# Substitutions in a minibinder against a clostridial PTS subunit IIB

The target was the PTS mannose/fructose/sorbose transporter subunit IIB from an unclassified Clostridium.

Target sequence: MGKIALCRVDYRLAHGQVAFTWVRALNAKKIVIFDNEVAKDKLSLKIMQTGMKGTKVVAYPIEKGVQEYMETKFGPGNIIVIFRNVENAYKAYQLGFKFNHLNVAQVPMEEGRRHVVATICLNDKEMEMLTELHNDGVDVYNHQTITDTKNSYETILKIMTK

Starting binder sequence: MDDYSYELLTEEEVKREFKNLDPHMFRRMADYFIDFMDEVDEYGEEEYEDVSEKFFRLLELILKELERRGKPEYEGLIREIRRFLERRREKQ

Predicted starting complex, target first:
Amino acid sequence: MGKIALCRVDYRLAHGQVAFTWVRALNAKKIVIFDNEVAKDKLSLKIMQTGMKGTKVVAYPIEKGVQEYMETKFGPGNIIVIFRNVENAYKAYQLGFKFNHLNVAQVPMEEGRRHVVATICLNDKEMEMLTELHNDGVDVYNHQTITDTKNSYETILKIMTK
Amino acid sequence: MDDYSYELLTEEEVKREFKNLDPHMFRRMADYFIDFMDEVDEYGEEEYEDVSEKFFRLLELILKELERRGKPEYEGLIREIRRFLERRREKQ
């Protein structure tokens, strides 16, 4: 039975920094992406698989991914789960994928979002979702790379409520 | 249950997919390849040089397809890719 070693929000999904740091540090055997769009994007998945070498990359539509987890636990070994955005993580959690931590690593600027820390921008709805997860016991934080400063939920909340 | 995993990328698959590829996808793929290769170089990740070589070749194929389409909207991206490829070849 596998272990969910990292739940990460990252709009770039499975990119070089994931390969060079997180996969190596966690000895991850598989990366599982919950995303309705990329699950249908065969070319993007093949590109990411090429970049991740021997670490398997799979993607599911969100509801299907939760179902697959309930049925298989994503197999043996350490698993990195990646969500494109906060909303996808929140939706998966509400459907039954109960992670105990969420690393909100990279969220780009978009209309309606405001800067929080260097790698993430959030809107009020996204912050509300993170607060719900936090109140349910999830360790919510921002940690881009292993060597970067880790920003706590409290730090994120303080900035968002200024 | 459906298997959403994918095999490693081949040049033939890329050529086949280019036929109907949205121009915004070319920008995304080019950015992904360039960023990956730059990160391999920046961090000295020698074990990923084989991936960098594959991505270099795929970026060359993107360039050829954009040049074949020949639309003014691609001129900026074409210039960026050409500059990157030339710079990387000179380092070898």

All structures and binding outcomes come from computed predictions of the interface, and none was measured.

## 1. Y6F, E13K, V14A and F55L

All told, this mutant was predicted to bind much more weakly than the starting design, which remained the baseline. E13K, in the binder's first helix, replaced a salt bridge to target K46 with a lysine that made no stable contact. In the third helix, F55L kept target T50 but lost I47 and G51. Y6F left target L45 and only grazed K53, while position 14 stayed outside the interface. Lost charge pairing and thinner packing may both have contributed.

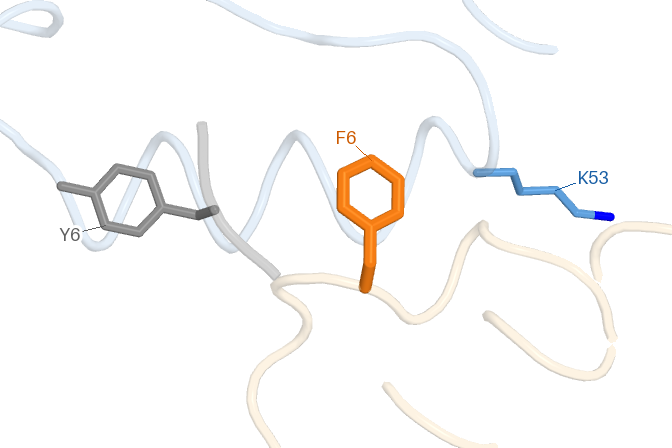
Y6F beside target K53, with the old side chain in gray, the new one in orange and the target in blue. In every panel, a dashed line is a polar contact in that particular model; the description keeps to bonds found in a majority of the models.

## 2. M29I, Y32F, F36I and E45L

Relative to the baseline, these substitutions greatly reduced predicted binding. In the binder's second helix, Y32F removed the hydroxyl, losing a hydrogen bond to the backbone of target A14 along with packing against H15. F36I retained target F20 but no longer reached G16 or G51, glycines that leave room for a broad ring. M29I preserved its contacts, and E45L gave up a salt bridge to target R24. The changes to the aromatic residues were plausible causes, though neither was isolated.

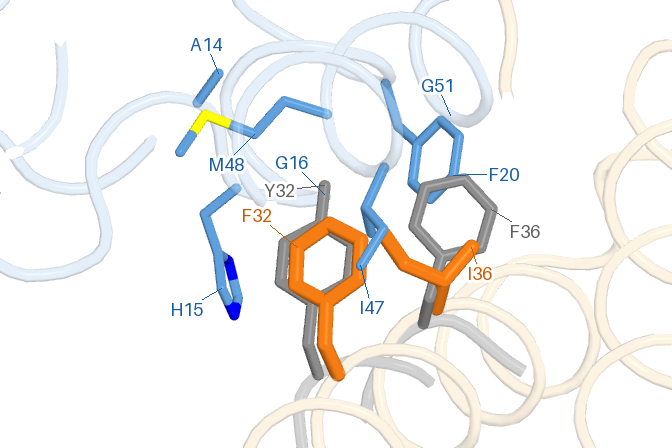
Y32F and F36I with target A14, H15, G16, F20, I47, M48 and G51.

## 3. E17D, F33R, E45D and V51N

The model suggested that this combination severely hindered recognition. It could not place the mutant reliably, so the new contacts were unknown. In the baseline, binder F33 lay against target I47, and binder V51 against target T50 and K53. Introducing charged and polar groups there probably disrupted nonpolar packing. The other substitutions shortened glutamates near target L43 and R24.

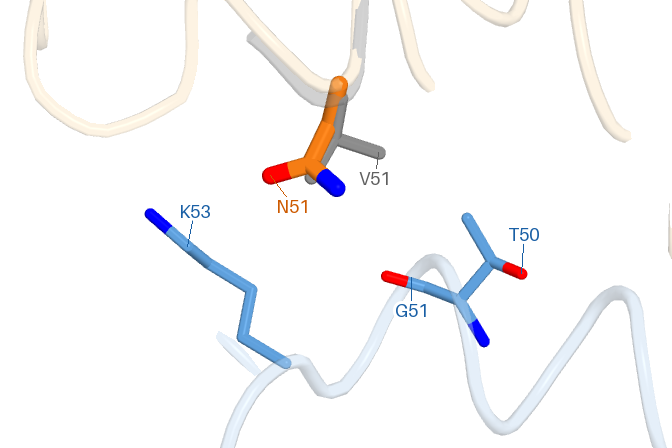
V51N overlaid on the baseline pose, with target T50, G51 and K53.

## 4. D2K, E13G, F36L and Y48W

Versus the baseline, this mutant was probably a far weaker binder. Leucine at position 36 only brushed target H15 and G16, where phenylalanine had spanned G16, F20 and G51. E13G removed the salt bridge to target K46. The bulkier loop residue introduced by Y48W kept target F20 and K53 but lost A19, and position 2 made no lasting contact in either form.

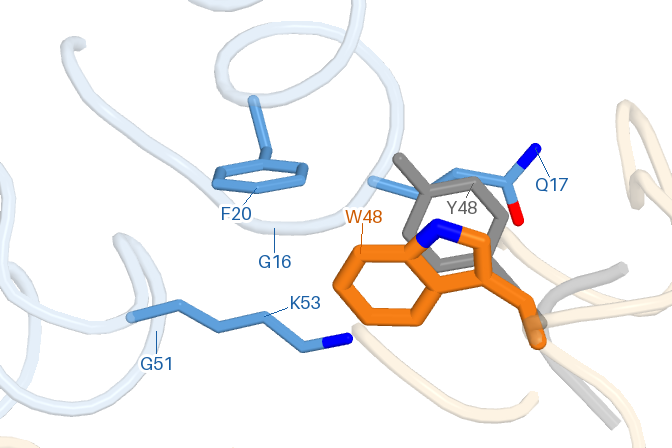
Y48W with target G16, Q17, F20, G51 and K53.

## 5. Y6L, Y43T, E45F and F55N

For this mutant, the interface was predicted to bind far worse, and no dependable bound arrangement emerged. Binder Y43 had hydrogen-bonded to target Q17 and rested on F20, while binder F55 had covered target I47, T50 and G51. Small polar replacements were unlikely to fill those spaces. The loop substitutions also removed the tyrosine at target L45 and a carboxylate at target R24.

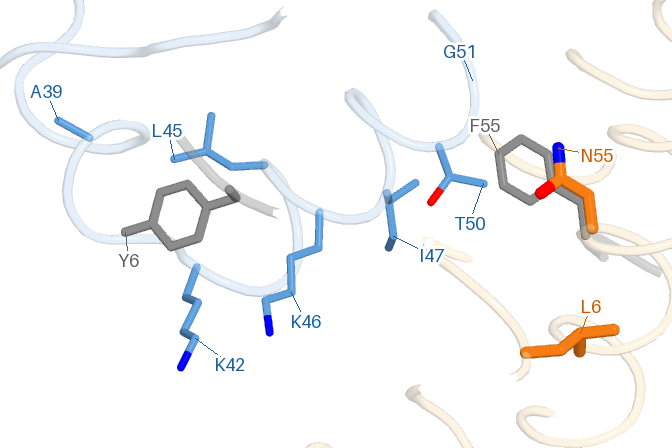
Y6L and F55N overlaid on the baseline pose, with target L45, K46, I47, T50 and G51.

## 6. Y4L, S5L, Y6G and E45L

All told, this mutant was predicted to bind about as well as the baseline, which was retained. The binder's N-terminal loop lost its packing against target V58 and L45, and L5 only skimmed target Q49. E45L still lay on target F20 but could not pair with R24. These interactions therefore appeared dispensable, the salt bridge perhaps because binder E47 offered target R24 another partner.

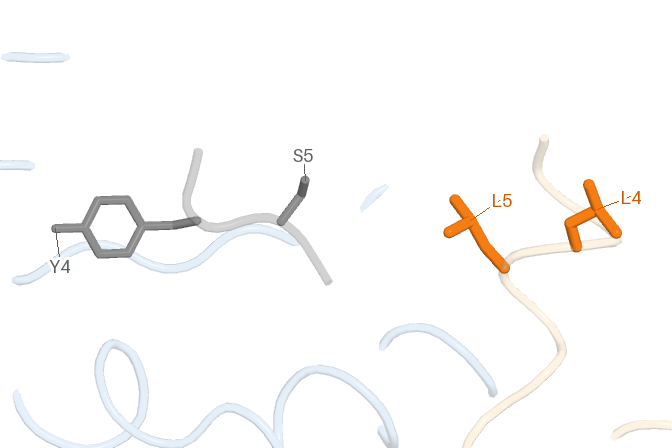
S5L and Y4L, with no target residue near enough to be drawn.

## 7. M1D, Y6E, M29N and E47W

These substitutions sharply lowered predicted binding. M29N traded hydrophobic contact with target L43 and I47 for a hydrogen bond to S44. E47W lost its salt bridge to target R24 and its backbone hydrogen bond to K53, settling instead against G16, Q17 and F20. The binder shifted, and its Y32 lost target A14 and I47, suggesting that the new contacts were a poor exchange. Neither N-terminal replacement engaged the target.

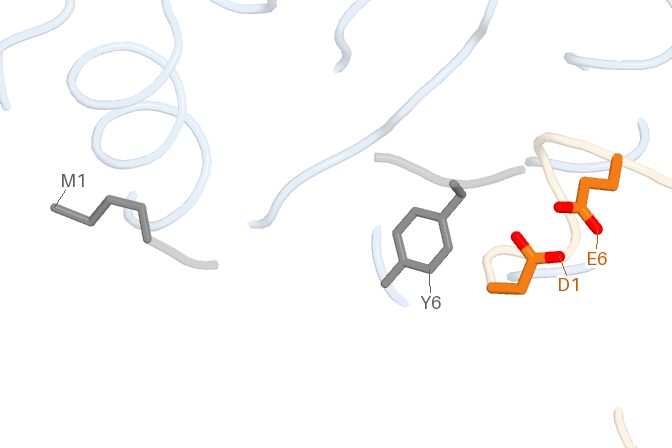
Y6E and M1D, with no target residue within drawing range.

## 8. E7R, V14R, Y32W and Y48N

The model indicated that this set strongly impaired recognition. Y32W hydrogen-bonded to target H15 in place of A14. Y48N exchanged packing on target A19, F20 and K53 for hydrogen bonds to Q17, T21 and R24. The binder moved, drawing its E39 and V40 off target F20 and its F36 off target G51, while neither arginine made a stable contact. The added hydrogen bonds apparently could not compensate for the lost packing.

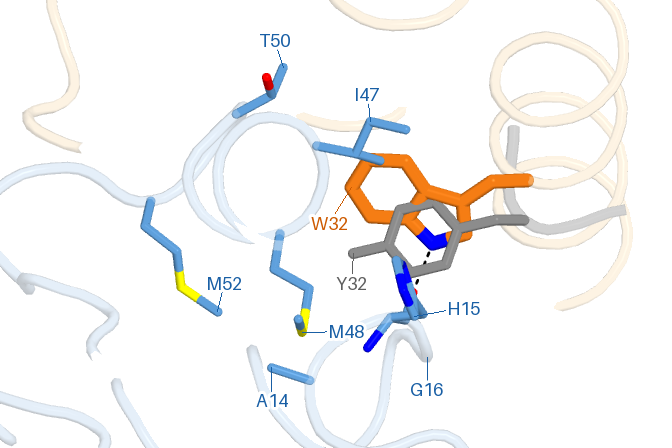
Y32W with target A14, H15, G16, I47 and M48.

## 9. L9Y, E47Q, V51N and K54N

Against the baseline, this mutant was likely a much poorer binder, and its position on the target was uncertain. L9Y enlarged a loop residue that had fitted against target K46 and I47, and E47Q neutralized a partner of target R24. K54N altered only a marginal contact with target T50. V51N had now appeared in two mutants without a reliable pose, consistent with a preference for a nonpolar side chain there.

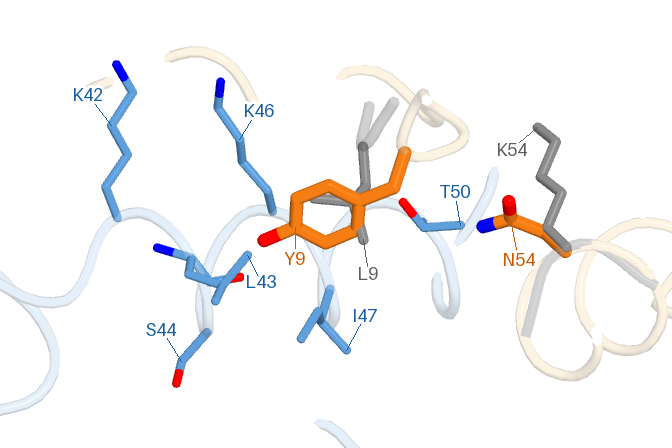
L9Y and K54N overlaid on the baseline pose, with target L43, K46, I47 and T50.

## 10. F33M and R69Q

For this mutant, the modelled interface bound better, and it became the baseline. Methionine kept the contact of position 33 with target I47, using a more flexible hydrophobic side chain. Position 69, in the third helix, lay outside the interface before and after. Binder L8 gained target T50 and binder F36 gained target H15, while binder E39 lost target F20 and binder F55 lost target G51. These small rearrangements did not clearly explain the improvement.

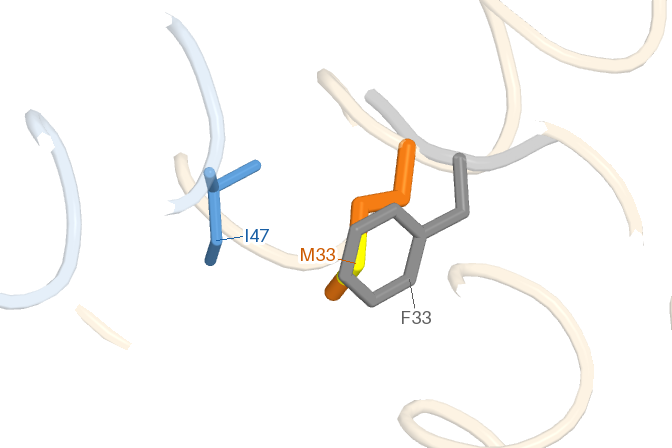
F33M beside target I47.

## 11. L21Y, D22T, R28E and M29I

All told, this mutant was predicted to bind more strongly, and all its substitutions were carried forward. R28E replaced a positive charge near target R84 with a salt bridge to it, at the expense of one to target E37. In the preceding loop, L21 had no persistent contact in the baseline, whereas tyrosine hydrogen-bonded to target D41 and packed against D41 and L43. M29I added target S44 to L43 and I47, and position 22 stayed clear of the target.

Binder E17 also settled against target K42 and L43. Better charge matching and fuller coverage around target L43 were reasonable explanations, but could not be separated.

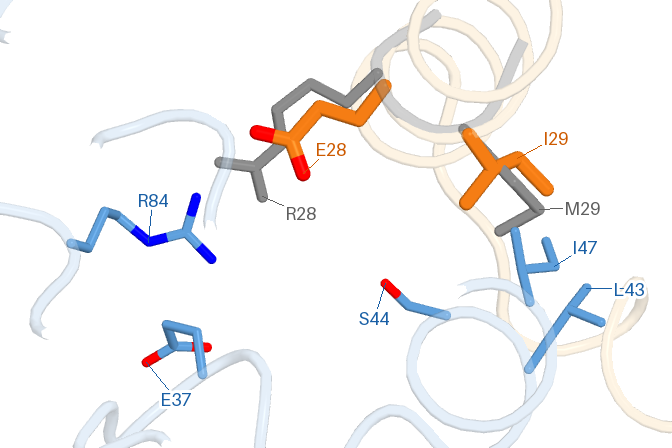
M29I and R28E with target E37, L43, S44, I47 and R84.

## 12. D2V, Y4T, L9E and V51D

Relative to the new baseline, these substitutions cut predicted binding substantially. L9E abandoned target L43 and K46. V51D formed a salt bridge with target K53 but lost its packing against that residue and T50, and binder I29 also came away from target L43. Positions 2 and 4 had little contact to lose. Carboxylates seemed to be poor substitutes for these aliphatic side chains, even beside target lysines.

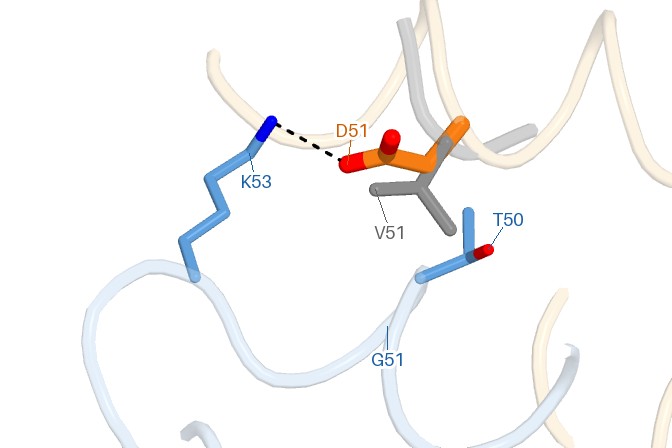
V51D with target T50, G51 and K53.

## 13. I29R and Y32M

The model suggested that this pair hindered recognition. Arginine kept target L43 and I47, adding a salt bridge to D41 and a hydrogen bond to S44, although binder Y21 lost its packing on target D41. Y32M contacted target S44, I47 and M48 but lost H15 and the hydrogen bond to A14. Every replacement of Y32 had lost that bond and accompanied weaker predicted binding, which pointed to the tyrosine's importance without isolating it.

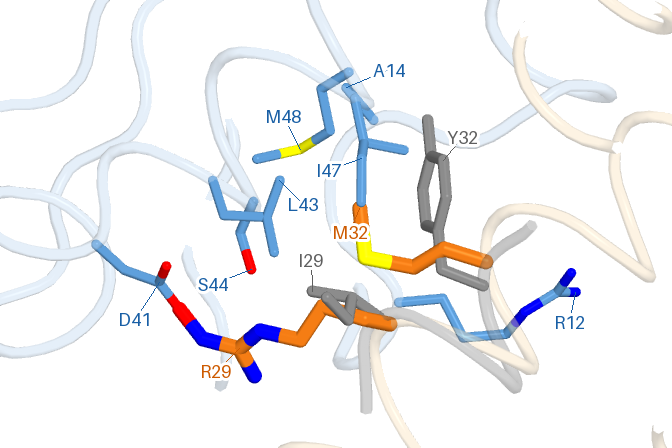
Y32M and I29R with target A14, D41, L43, S44, I47 and M48.

## 14. S5L and E39Y

Versus the baseline, this mutant was probably the weaker binder. E39Y, in the second helix, exchanged a salt bridge with target R12 for packing on Q17 and F20, and S5L gained contact with target Q49. The binder shifted, losing contacts with target K42, L43 and K46. Because S5L had been tolerated within mutant 6, E39Y was the likelier cause.

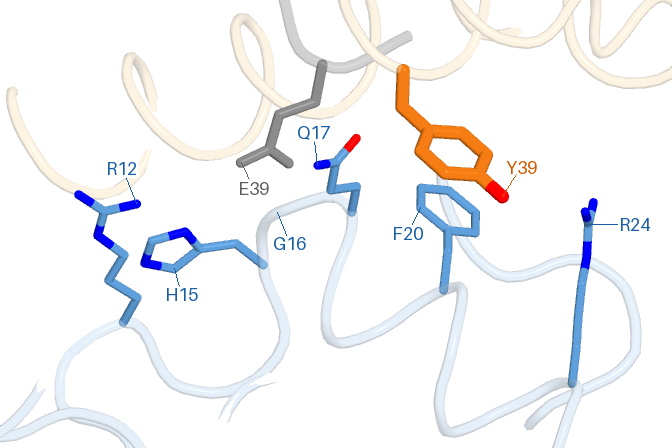
E39Y with target R12, Q17, F20 and R24.

## 15. E39D, V40A, E45K and Y48V

For this mutant, the interface was computed to bind worse. The shorter aspartate at position 39 no longer paired with target R12, and V40A withdrew from target F20. E45K lost both target F20 and R24, while Y48V kept F20 but lost A19 and K53. Reduced coverage of this patch, together with the lost charge pairing, probably accounted for the decline.

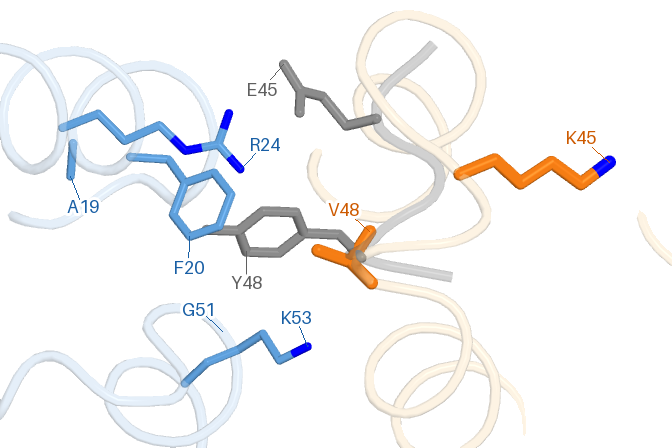
Y48V and E45K with target A19, F20, R24 and K53.

## What the predictions favored

Mutant 11 was the best design overall and was predicted to bind far better than the start. It carried L21Y, D22T, R28E, M29I, F33M and R69Q.

Final binder sequence: MDDYSYELLTEEEVKREFKNYTPHMFREIADYMIDFMDEVDEYGEEEYEDVSEKFFRLLELILKELERQGKPEYEGLIREIRRFLERRREKQ

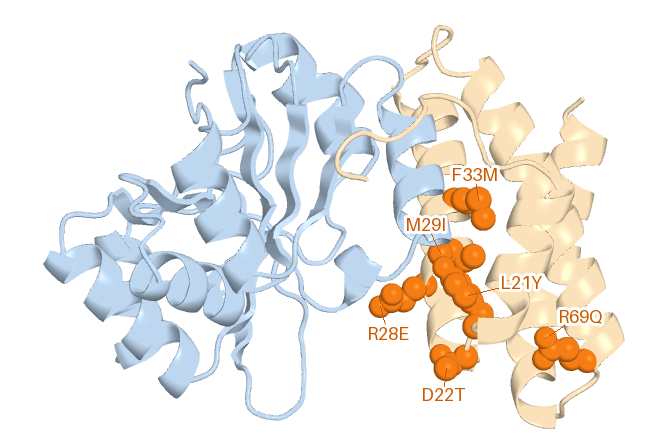
The final complex, with the target in pale blue, the binder in pale orange and the substituted side chains as orange spheres.

The predictions favored hydrophobic coverage of two target patches. Around target L43 and I47, the binder supplied L9, I29, M33 and F55, with Y21 and Y32 adding hydrogen bonds to target D41 and the A14 backbone. Across target F20 and the neighboring T50 to K53 stretch, it supplied aromatic F36, Y43 and Y48 and aliphatic V40 and V51. At the edges, acidic residues were favored: binder E28 paired with target R84, D35 and E39 with R12, E47 with R24, and D50 with K53. Binder positions 4 to 6 and 45 appeared more permissive.

Although substitutions were always tested in groups, the predictions argued against shrinking F36, Y48 or F55, replacing Y32 or E39, and placing polar or charged residues at binder positions 9, 29, 33 or 51. A new hydrogen bond or salt bridge was generally not favored when it came at the cost of established packing.